Researcher: The target is the zebrafish UPF0538 protein C2orf76 homolog: MMCDRAVLTVRLVRSFEHRNFKPLVFKDVNLDQTVDEFISFVKQDISVRAGLPPPFRKFDYDTLKIIHQAHGAKTNELVMSLEDDEKLILREGCRLRACGVANETELAFFKMTDYIKFKADPHSEW

The starting antibody Fv, with heavy (HC) and light (LC) chains each numbered sequentially: VH: EVQLVQSGAEVKKPGESLKISCKGSGYTFTESHIGWVRQMPGKGLEWMGIISPRSSKIRYSPSFQGQVTISADKSITTAYLQWSSLKASDTAMYYCAREGGIFSPEGFHWGQGTLVTVSS VL: DIVMTQTPLSSPVTLGQPASISCRSSQSLYDEDYIIRLYWLQQRPGQPPRLLIYEGSRLASGVPDRFSGSGAGTDFTLKISRVEAEDVGVYYCMQILKPPKTFGGGTKVEIK

Folding the sequences together gives this model.
Amino acid sequence: MMCDRAVLTVRLVRSFEHRNFKPLVFKDVNLDQTVDEFISFVKQDISVRAGLPPPFRKFDYDTLKIIHQAHGAKTNELVMSLEDDEKLILREGCRLRACGVANETELAFFKMTDYIKFKADPHSEW
Amino acid sequence: EVQLVQSGAEVKKPGESLKISCKGSGYTFTESHIGWVRQMPGKGLEWMGIISPRSSKIRYSPSFQGQVTISADKSITTAYLQWSSLKASDTAMYYCAREGGIFSPEGFHWGQGTLVTVSS
Amino acid sequence: DIVMTQTPLSSPVTLGQPASISCRSSQSLYDEDYIIRLYWLQQRPGQPPRLLIYEGSRLASGVPDRFSGSGAGTDFTLKISRVEAEDVGVYYCMQILKPPKTFGGGTKVEIK
Repeated sequence: MMCDRAVLTVRLVRSFEHRNFKPLVFKDVNLDQTVDEFISFVKQDISVRAGLPPPFRKFDYDTLKIIHQAHGAKTNELVMSLEDDEKLILREGCRLRACGVANETELAFFKMTDYIKFKADPHSEW
Repeated sequence: EVQLVQSGAEVKKPGESLKISCKGSGYTFTESHIGWVRQMPGKGLEWMGIISPRSSKIRYSPSFQGQVTISADKSITTAYLQWSSLKASDTAMYYCAREGGIFSPEGFHWGQGTLVTVSS
Repeated sequence: DIVMTQTPLSSPVTLGQPASISCRSSQSLYDEDYIIRLYWLQQRPGQPPRLLIYEGSRLASGVPDRFSGSGAGTDFTLKISRVEAEDVGVYYCMQILKPPKTFGGGTKVEIK
């Protein structure tokens, strides 16, 4: 059986309030691996990736969420809805494909405690 | 296409109230903040404040705190700037500006402006 | 408040020649993640401002590559490599590191 090879973009979110993120592209991703396995793979990549600033390298990201273009908005902008976590947050023990991840899926990778804090009082520091 | 459409020009007398509007379209209104900027005739730009339509939280520049009211109605994707009592010194062009969402750092779109003229 | 100081106030330039605009902030514009929180804006006559450069040096979508931004810390520069007629207008730097957001005083670019 040929593994489904996917290209995924993972946006490392250092800060929601400051919109600080770094996009990383991963090629040849096996969508039949678990969320846990993929998180481990991404964390290993971060630990050795050249050019990643220290704040992004040392941060304890723990949660993946699917991001997508806003429905009906005639723009390239990606959004992360704050109201559909049950659908879009990748659950541990789930396979990437079963969680809705497909080729060219955009993901946010962040610390859940930061996300909960941001959801409780969403604001931009500018 | 992201658009911010502002209400039309206003000619007012000192002491009158005024509420001008900024309607956003082409993006998810609650995923972005709306700021207001004043440009006095022949002058530069001054940041007045910003609102989160999702939370209704507002931050004013100290120079404008207590001078204006910023608000939003997310059900009609509209932000507002309001004066309870206009002064002649409020004569200016007023812009609304949309800051892009979390993943759109270059998303900084401006309305066409609303000219407010306050004179006796 | 972070004070933004722009020079020059006016930059008359011959078509096809370069222009350079300086902006200095009263404190560093690096945030905690080493990102420069500076915009450059263009305001053509009779138009609202539009974003040219974000994060100090990154070109916004649809902006010609004759525009470039550089600088670090407190000193920033916007350059136009070859000025065209459509580049006439007022250019502002804007810090977005700390509220209140503040602008430079503006630099008028005009064709002489």

Modeller: All structures and binding outcomes here are computed, not measured.

Researcher: HC Phe103 nestles against target Arg11, Val13, Phe21, Ile67, Met80 and Ala108. HC Gly26 grazes Ala73 and Thr75, and HC Tyr27 grazes Glu77. Do HC G26L, Y27N and F103V improve complementarity?

Modeller: No, predicted binding worsens greatly, and no reliable pose emerges. Valine may underfill that largely hydrophobic patch, though the other mutations could contribute.

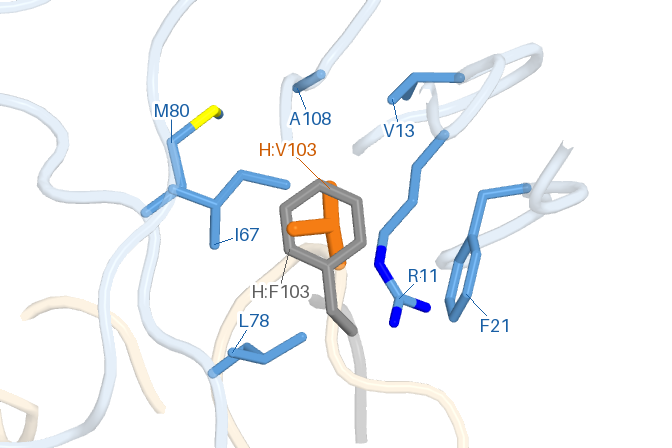
HC F103V beside target Val13, Phe21 and Ile67, with the old side chain gray, the new orange and target residues blue. Only one of the repeated predictions is pictured each time, with dashes for its possible hydrogen bonds; the text counts only contacts that most of the models share.

Researcher: LC Ile35 touches target Asn20, LC Arg37 hydrogen-bonds to Asn20 and the His18 backbone, and LC Pro99 touches Trp126. Does the LC I35F, R37K, P99G variant bind more tightly?

Modeller: Yes, far more tightly in the prediction, and it becomes the parent sequence. Phenylalanine adds target Phe56, lysine keeps both bonds and leans on His18, and glycine releases Trp126. Aromatic packing plausibly helps, but no mutation is isolated.

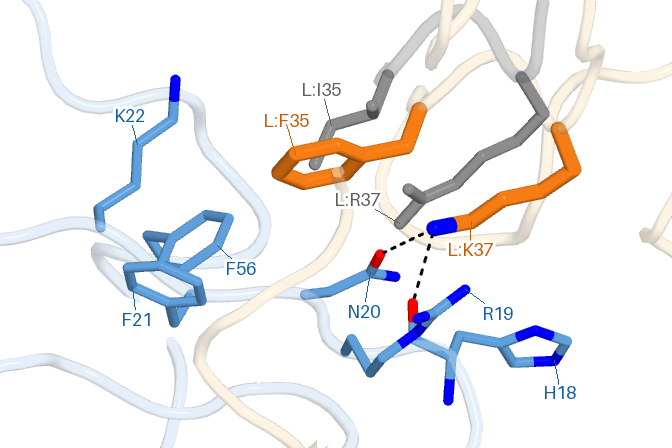
LC R37K and I35F beside target His18, Asn20 and Phe56.

Researcher: HC Glu106 and LC Lys101 lack steady contacts, and HC Gly107 grazes target Arg19. Do HC E106D and G107P with LC K101Y loosen the hold?

Modeller: No, the predicted hold becomes slightly firmer, and all three carry forward. HC Asp106 gains a backbone hydrogen bond with Arg19, proline still grazes it, and LC Tyr101 meets target Trp126. Either new contact might help.

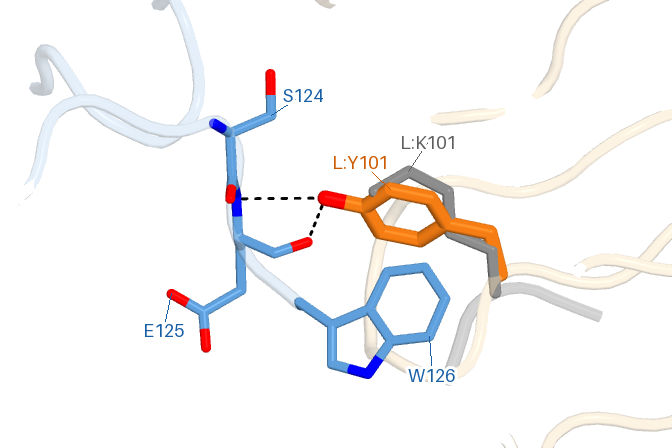
LC K101Y beside target Trp126.

Researcher: HC Gly101 and Asp106 make backbone hydrogen bonds with target Arg19, and LC Phe35 touches Asn20 and Phe56. What do HC G101Y and D106G with LC F35V do to the complex?

Modeller: They are predicted to weaken it. Tyrosine adds target Ala70 and Glu77 through Val79, but glycine loses Arg19 and valine loses Phe56, perhaps outweighing that gain.

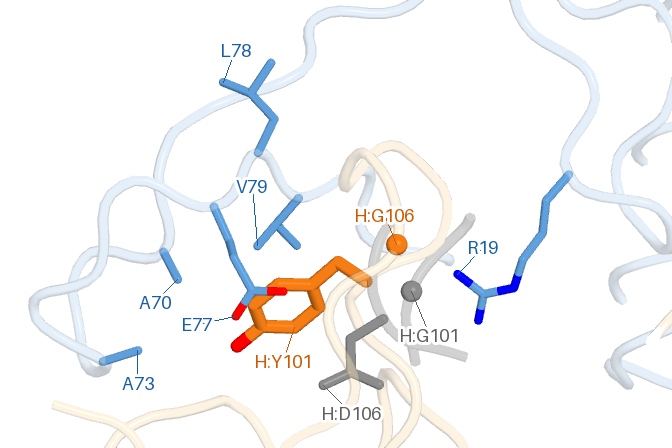
HC G101Y and D106G beside target Arg19 and Glu77.

Researcher: HC Ser104 makes a backbone hydrogen bond with target Arg19, LC Phe35 touches Asn20 and Phe56, and LC Tyr101 touches Trp126. Would HC S104D with LC F35Q and Y101H strengthen the grip?

Modeller: No, the modelled grip weakens sharply. Aspartate reaches target Val79, glutamine bonds to Lys22 and histidine to the Trp126 backbone, but the pose shifts and bonds to Asp121 disappear. The new contacts apparently cannot compensate.

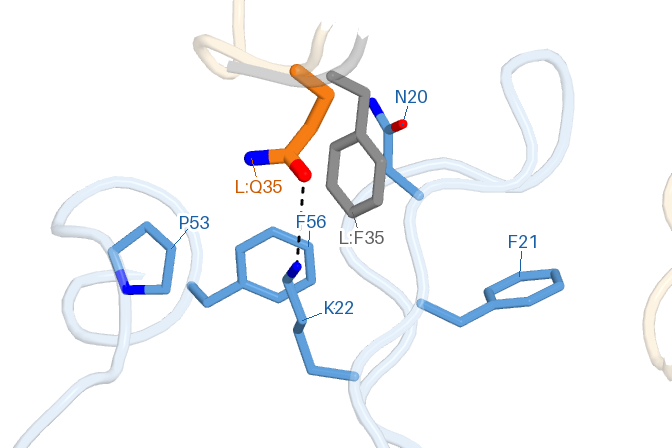
LC F35Q beside target Lys22 and Phe56.

Researcher: HC Ile50 touches target Trp126, HC Pro107 grazes Arg19, and LC Phe35 meets Asn20 and Phe56. True or false: HC I50L and P107E with LC F35S change binding very little.

Modeller: False; predicted binding deteriorates severely. Without a trustworthy pose, contacts cannot explain why.

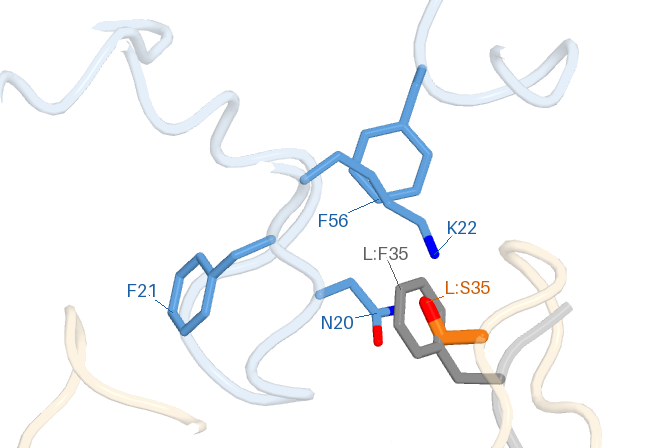
LC F35S beside target Asn20 and Phe56.

Researcher: HC His33 bonds to target Asp121 and touches His123, HC Asp106 bonds to Arg19, and LC Phe35 touches Asn20 and Phe56. Do HC H33D and D106E with LC F35I improve the fit?

Modeller: No, computed binding worsens. The pose shifts, aspartate trades target Asp121 for the Ser124 backbone, and glutamate loses Arg19. Isoleucine keeps both neighbours, though the missing ring may matter.

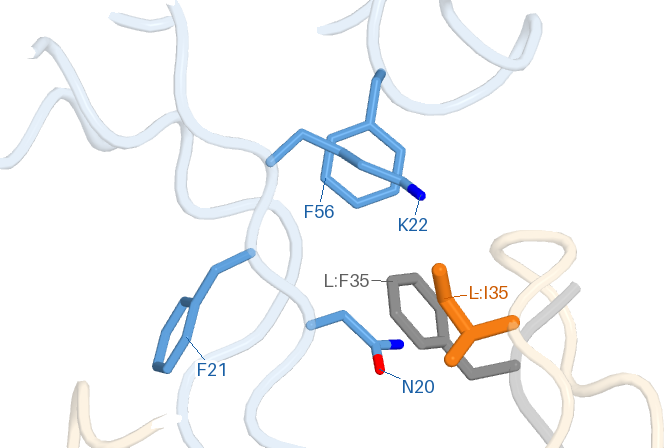
LC F35I beside target Asn20 and Phe56.

Researcher: HC Ile102 touches target Phe16 and Arg19; HC Pro105 grazes Arg19, and HC Asp106 bonds to it. Does the HC I102V, P105R, D106E variant bind more tightly?

Modeller: No, predicted binding is essentially unchanged, so the parent sequence stays. Valine touches target Phe16 and Phe118, perhaps preserving hydrophobic packing, while the other two skim Arg19.

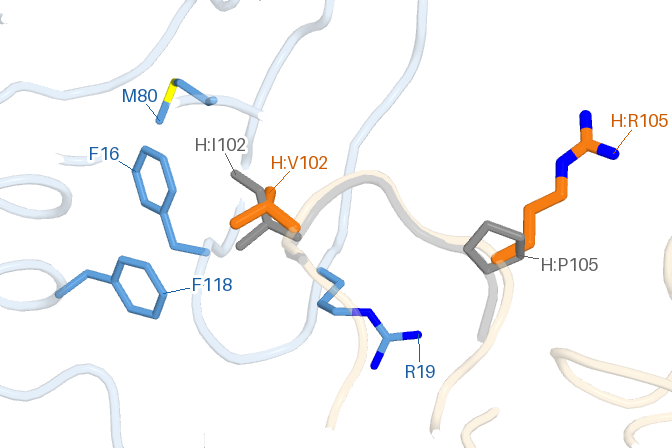
HC I102V and P105R beside target Phe16, Arg19 and Phe118.

Researcher: LC Phe35 rests against target Asn20 and Phe56. Does LC F35Y alone reduce the hold?

Modeller: No, the modelled hold is about the same. Tyrosine keeps both contacts and bonds to the target's Phe21 backbone, suggesting either ring serves.

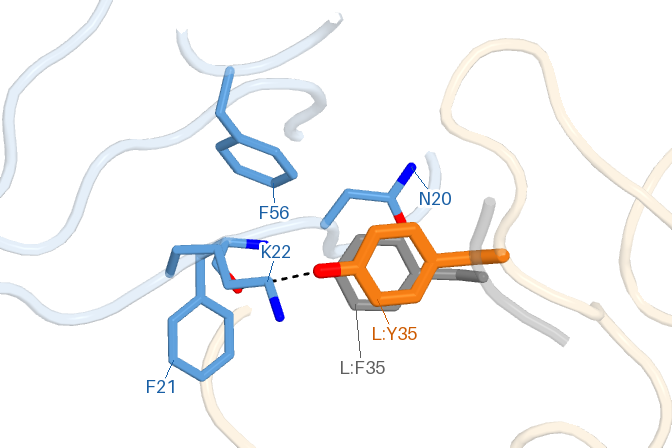
LC F35Y beside target Phe21 and Phe56.

Researcher: At that same site, what does LC F35I alone do to the complex?

Modeller: It weakens it in the prediction. Isoleucine still touches target Asn20 and Phe56, but a branched chain probably fits there less well than a flat ring.

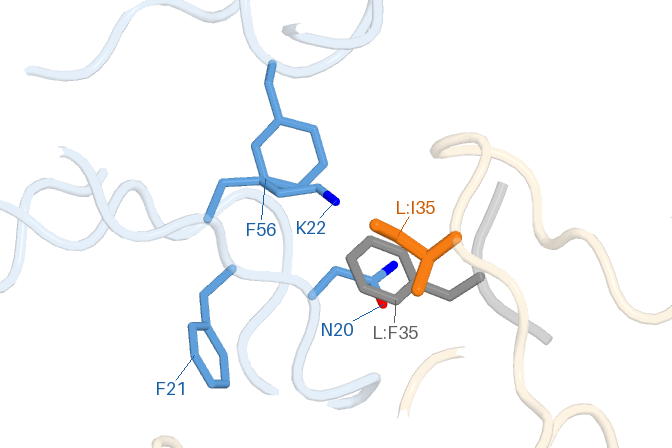
LC F35I beside target Asn20 and Phe56.

Researcher: HC Ser52 bonds to target Asp121, HC Glu99 lacks steady contacts, and HC Pro105 skims Arg19. Would HC S52R, E99T and P105Y strengthen the grip?

Modeller: No, the predicted grip is far weaker. Arginine forms a salt bridge with Asp121 and tyrosine reaches target Arg11 and Phe21, but the pose shifts. HC Gly101 loses its Arg19 bond and HC Ile102 leaves Phe16, suggesting added bulk displaces the loop.

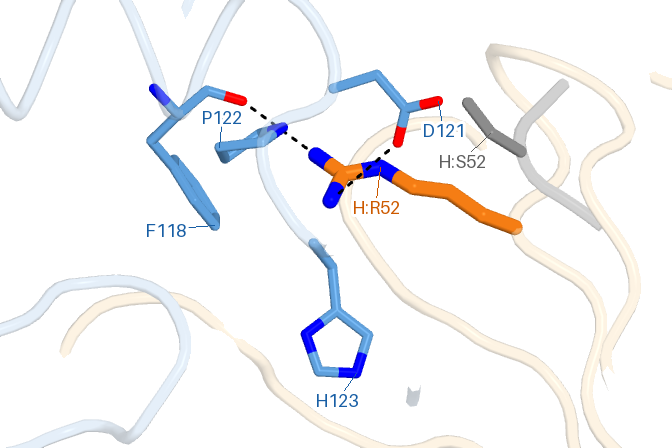
HC S52R beside target Phe118 and Asp121.

Researcher: LC Tyr34 lies against target Pro55. True or false: LC Y34G changes binding very little.

Modeller: True, as modelled. Glycine gives up that contact, which seems dispensable. The parent sequence stays.

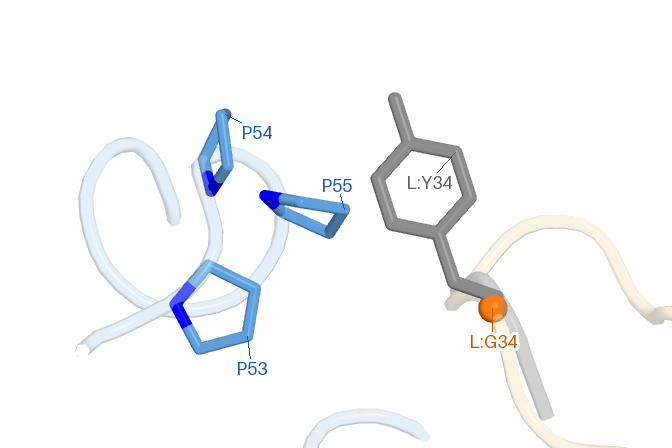
LC Y34G beside target Pro55.

Researcher: HC His33 bonds to target Asp121 and touches His123. Does HC H33G improve complementarity?

Modeller: Yes, predicted binding improves slightly, and the mutation is kept. Glycine only brushes target Pro122, but HC Ser52 now bonds to that residue's backbone, HC Arg54 presses against it, and HC Ser55 meets Asp121. Removing bulk may let the neighbouring loop settle closer.

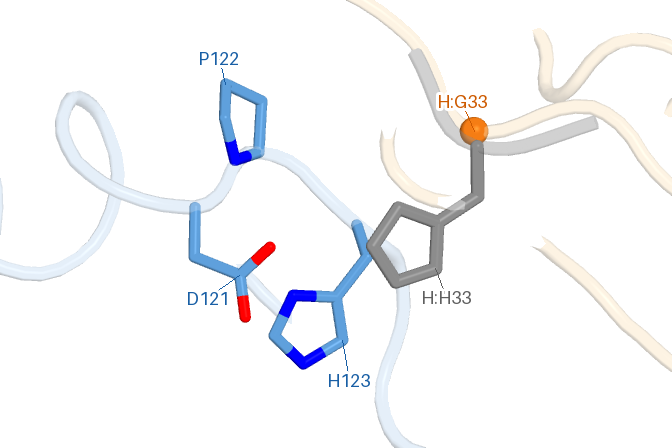
HC H33G beside target Asp121, Pro122 and His123.

Researcher: LC Lys37 bonds to target His18 and Asn20. LC Gly99 skims Glu125 and Trp126, while LC Tyr101 touches both and bonds to the Glu125 backbone. Does the LC K37R, G99P, Y101W variant bind more tightly?

Modeller: No; computed binding is weaker. Proline and tryptophan both touch target Trp126, but the Asn20 and Glu125 bonds vanish, a possible cause.

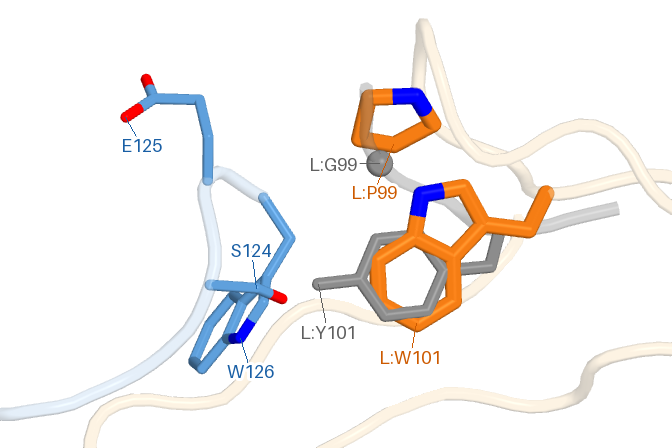
LC Y101W and G99P beside target Glu125 and Trp126.

Researcher: HC Arg59 contacts target His123 and Trp126, HC Phe103 covers its hydrophobic patch, and LC Phe35 touches Asn20, Lys22 and Phe56. Do HC R59S and F103T with LC F35T reduce the hold?

Modeller: Yes, the predicted hold is reduced. Serine loses target His123, HC Thr103 loses Val13 and Met80, and LC Thr35 keeps only Asn20. Both threonines add hydrogen bonds, which probably cannot replace the lost packing.

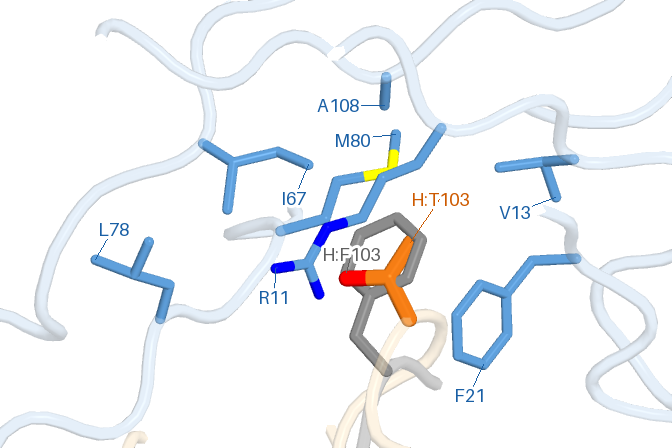
HC F103T beside target Val13, Phe21 and Met80.

Researcher: HC Arg54 forms a salt bridge with target Glu83 and contacts Lys119 and Pro122. HC Pro107 skims Arg19, and LC Tyr34 touches Pro55. What do HC R54Y and P107Q with LC Y34V do to the complex?

Modeller: They weaken the modelled complex. Tyrosine adds target Leu82, glutamine Glu77 and valine Pro53, but the salt bridge becomes a hydrogen bond and the Lys119 bond disappears. Losing the charge pair may contribute.

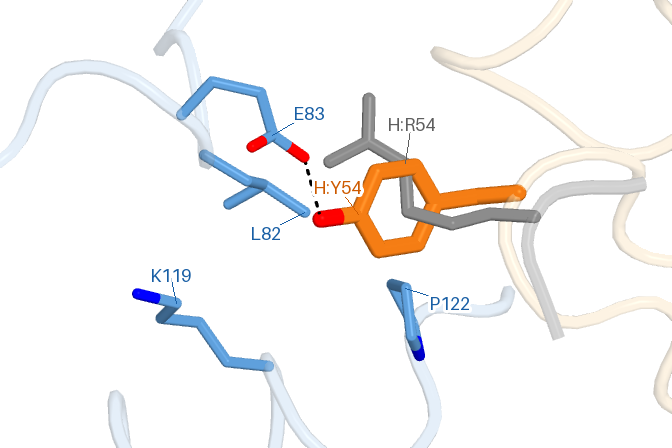
HC R54Y beside target Glu83 and Pro122, with the old binder laid onto the new pose.

Researcher: LC Tyr101 contacts target Glu125 and Trp126. Would LC Y101W alone strengthen the grip?

Modeller: No, predicted binding stays roughly level, so tyrosine remains. Tryptophan keeps those contacts and adds target Ser124. This implicates LC K37R or G99P, perhaps in combination with it, in the earlier loss.

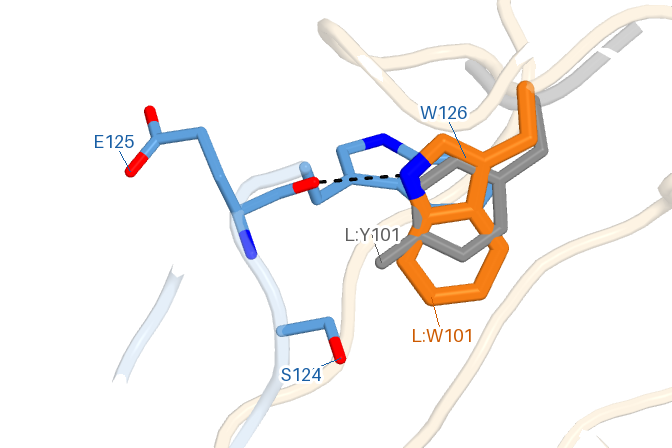
LC Y101W beside target Ser124, Glu125 and Trp126.

Researcher: LC Phe35 touches target Asn20, Lys22 and Phe56. True or false: LC F35Q alone changes binding very little.

Modeller: False; predicted binding deteriorates. Glutamine keeps Asn20 and Phe56 but loses Lys22, and its flexible amide probably packs less well than a ring.

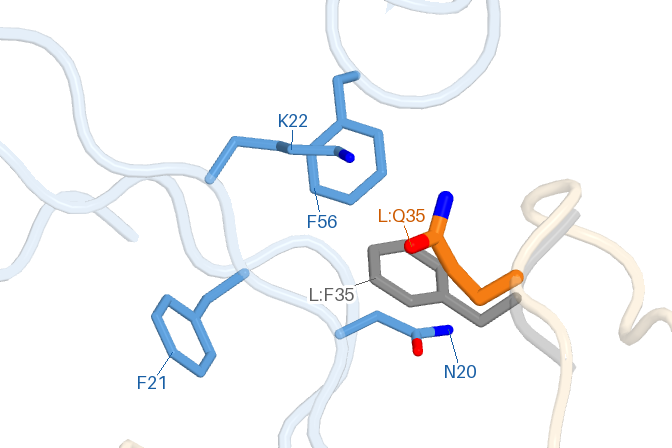
LC F35Q beside target Asn20, Lys22 and Phe56.

Researcher: HC Ser32 grazes target Pro122, HC Ile50 touches Trp126, and HC Ile102 touches Phe16 and Phe118. Do HC S32V, I50W and I102Q improve the fit?

Modeller: No, computed binding worsens. Valine has no steady partner, tryptophan adds target His123, and glutamine trades Phe16 for a Met80 backbone bond. A polar group may suit those phenylalanines poorly, though its effect is not isolated.

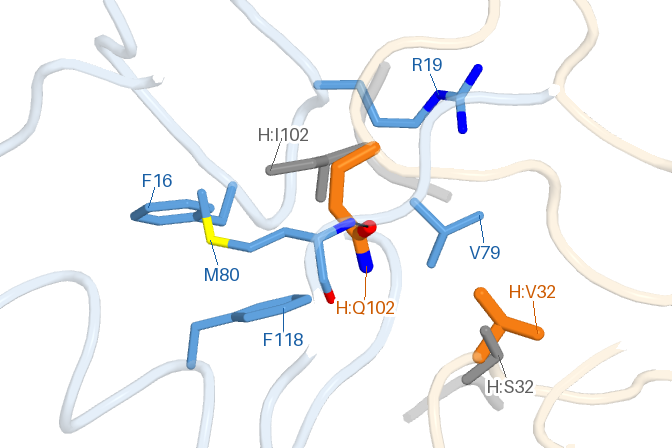
HC I102Q and S32V beside target Phe16, Met80 and Phe118.

Researcher: Which design is best overall, and what does this target want?

Modeller: The best carries HC H33G, E106D and G107P with LC I35F, R37K, P99G and K101Y, and is predicted to bind far better than the start: VH: EVQLVQSGAEVKKPGESLKISCKGSGYTFTESGIGWVRQMPGKGLEWMGIISPRSSKIRYSPSFQGQVTISADKSITTAYLQWSSLKASDTAMYYCAREGGIFSPDPFHWGQGTLVTVSS VL: DIVMTQTPLSSPVTLGQPASISCRSSQSLYDEDYFIKLYWLQQRPGQPPRLLIYEGSRLASGVPDRFSGSGAGTDFTLKISRVEAEDVGVYYCMQILKGPYTFGGGTKVEIK

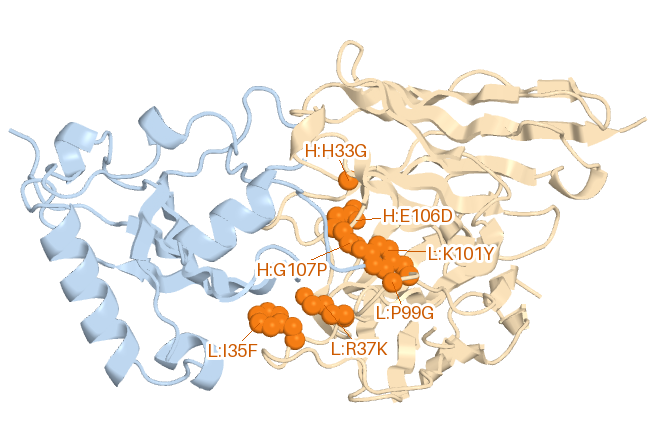
The final complex, with the target pale blue, the binder pale orange and mutated side chains as orange spheres.

Modeller: The predictions most clearly favor phenylalanine or tyrosine at LC 35, against target Asn20 and Phe56. They slightly favor glycine at HC 33, accept tyrosine or tryptophan at LC 101 beside target Trp126, and need no side chain at LC 34.

Less certainly, since these mutations come in groups, they favor phenylalanine at HC 103 against target Val13, Phe21, Ile67 and Met80, an aliphatic residue at HC 102, arginine at HC 54 facing target Glu83, and LC Lys37 together with LC Gly99. The loop spanning HC 100 to 106 appears to anchor target Arg19 through backbone hydrogen bonds.

They disfavor isoleucine or glutamine at LC 35, and combinations that shrink HC Phe103 or gain contacts while shifting the pose.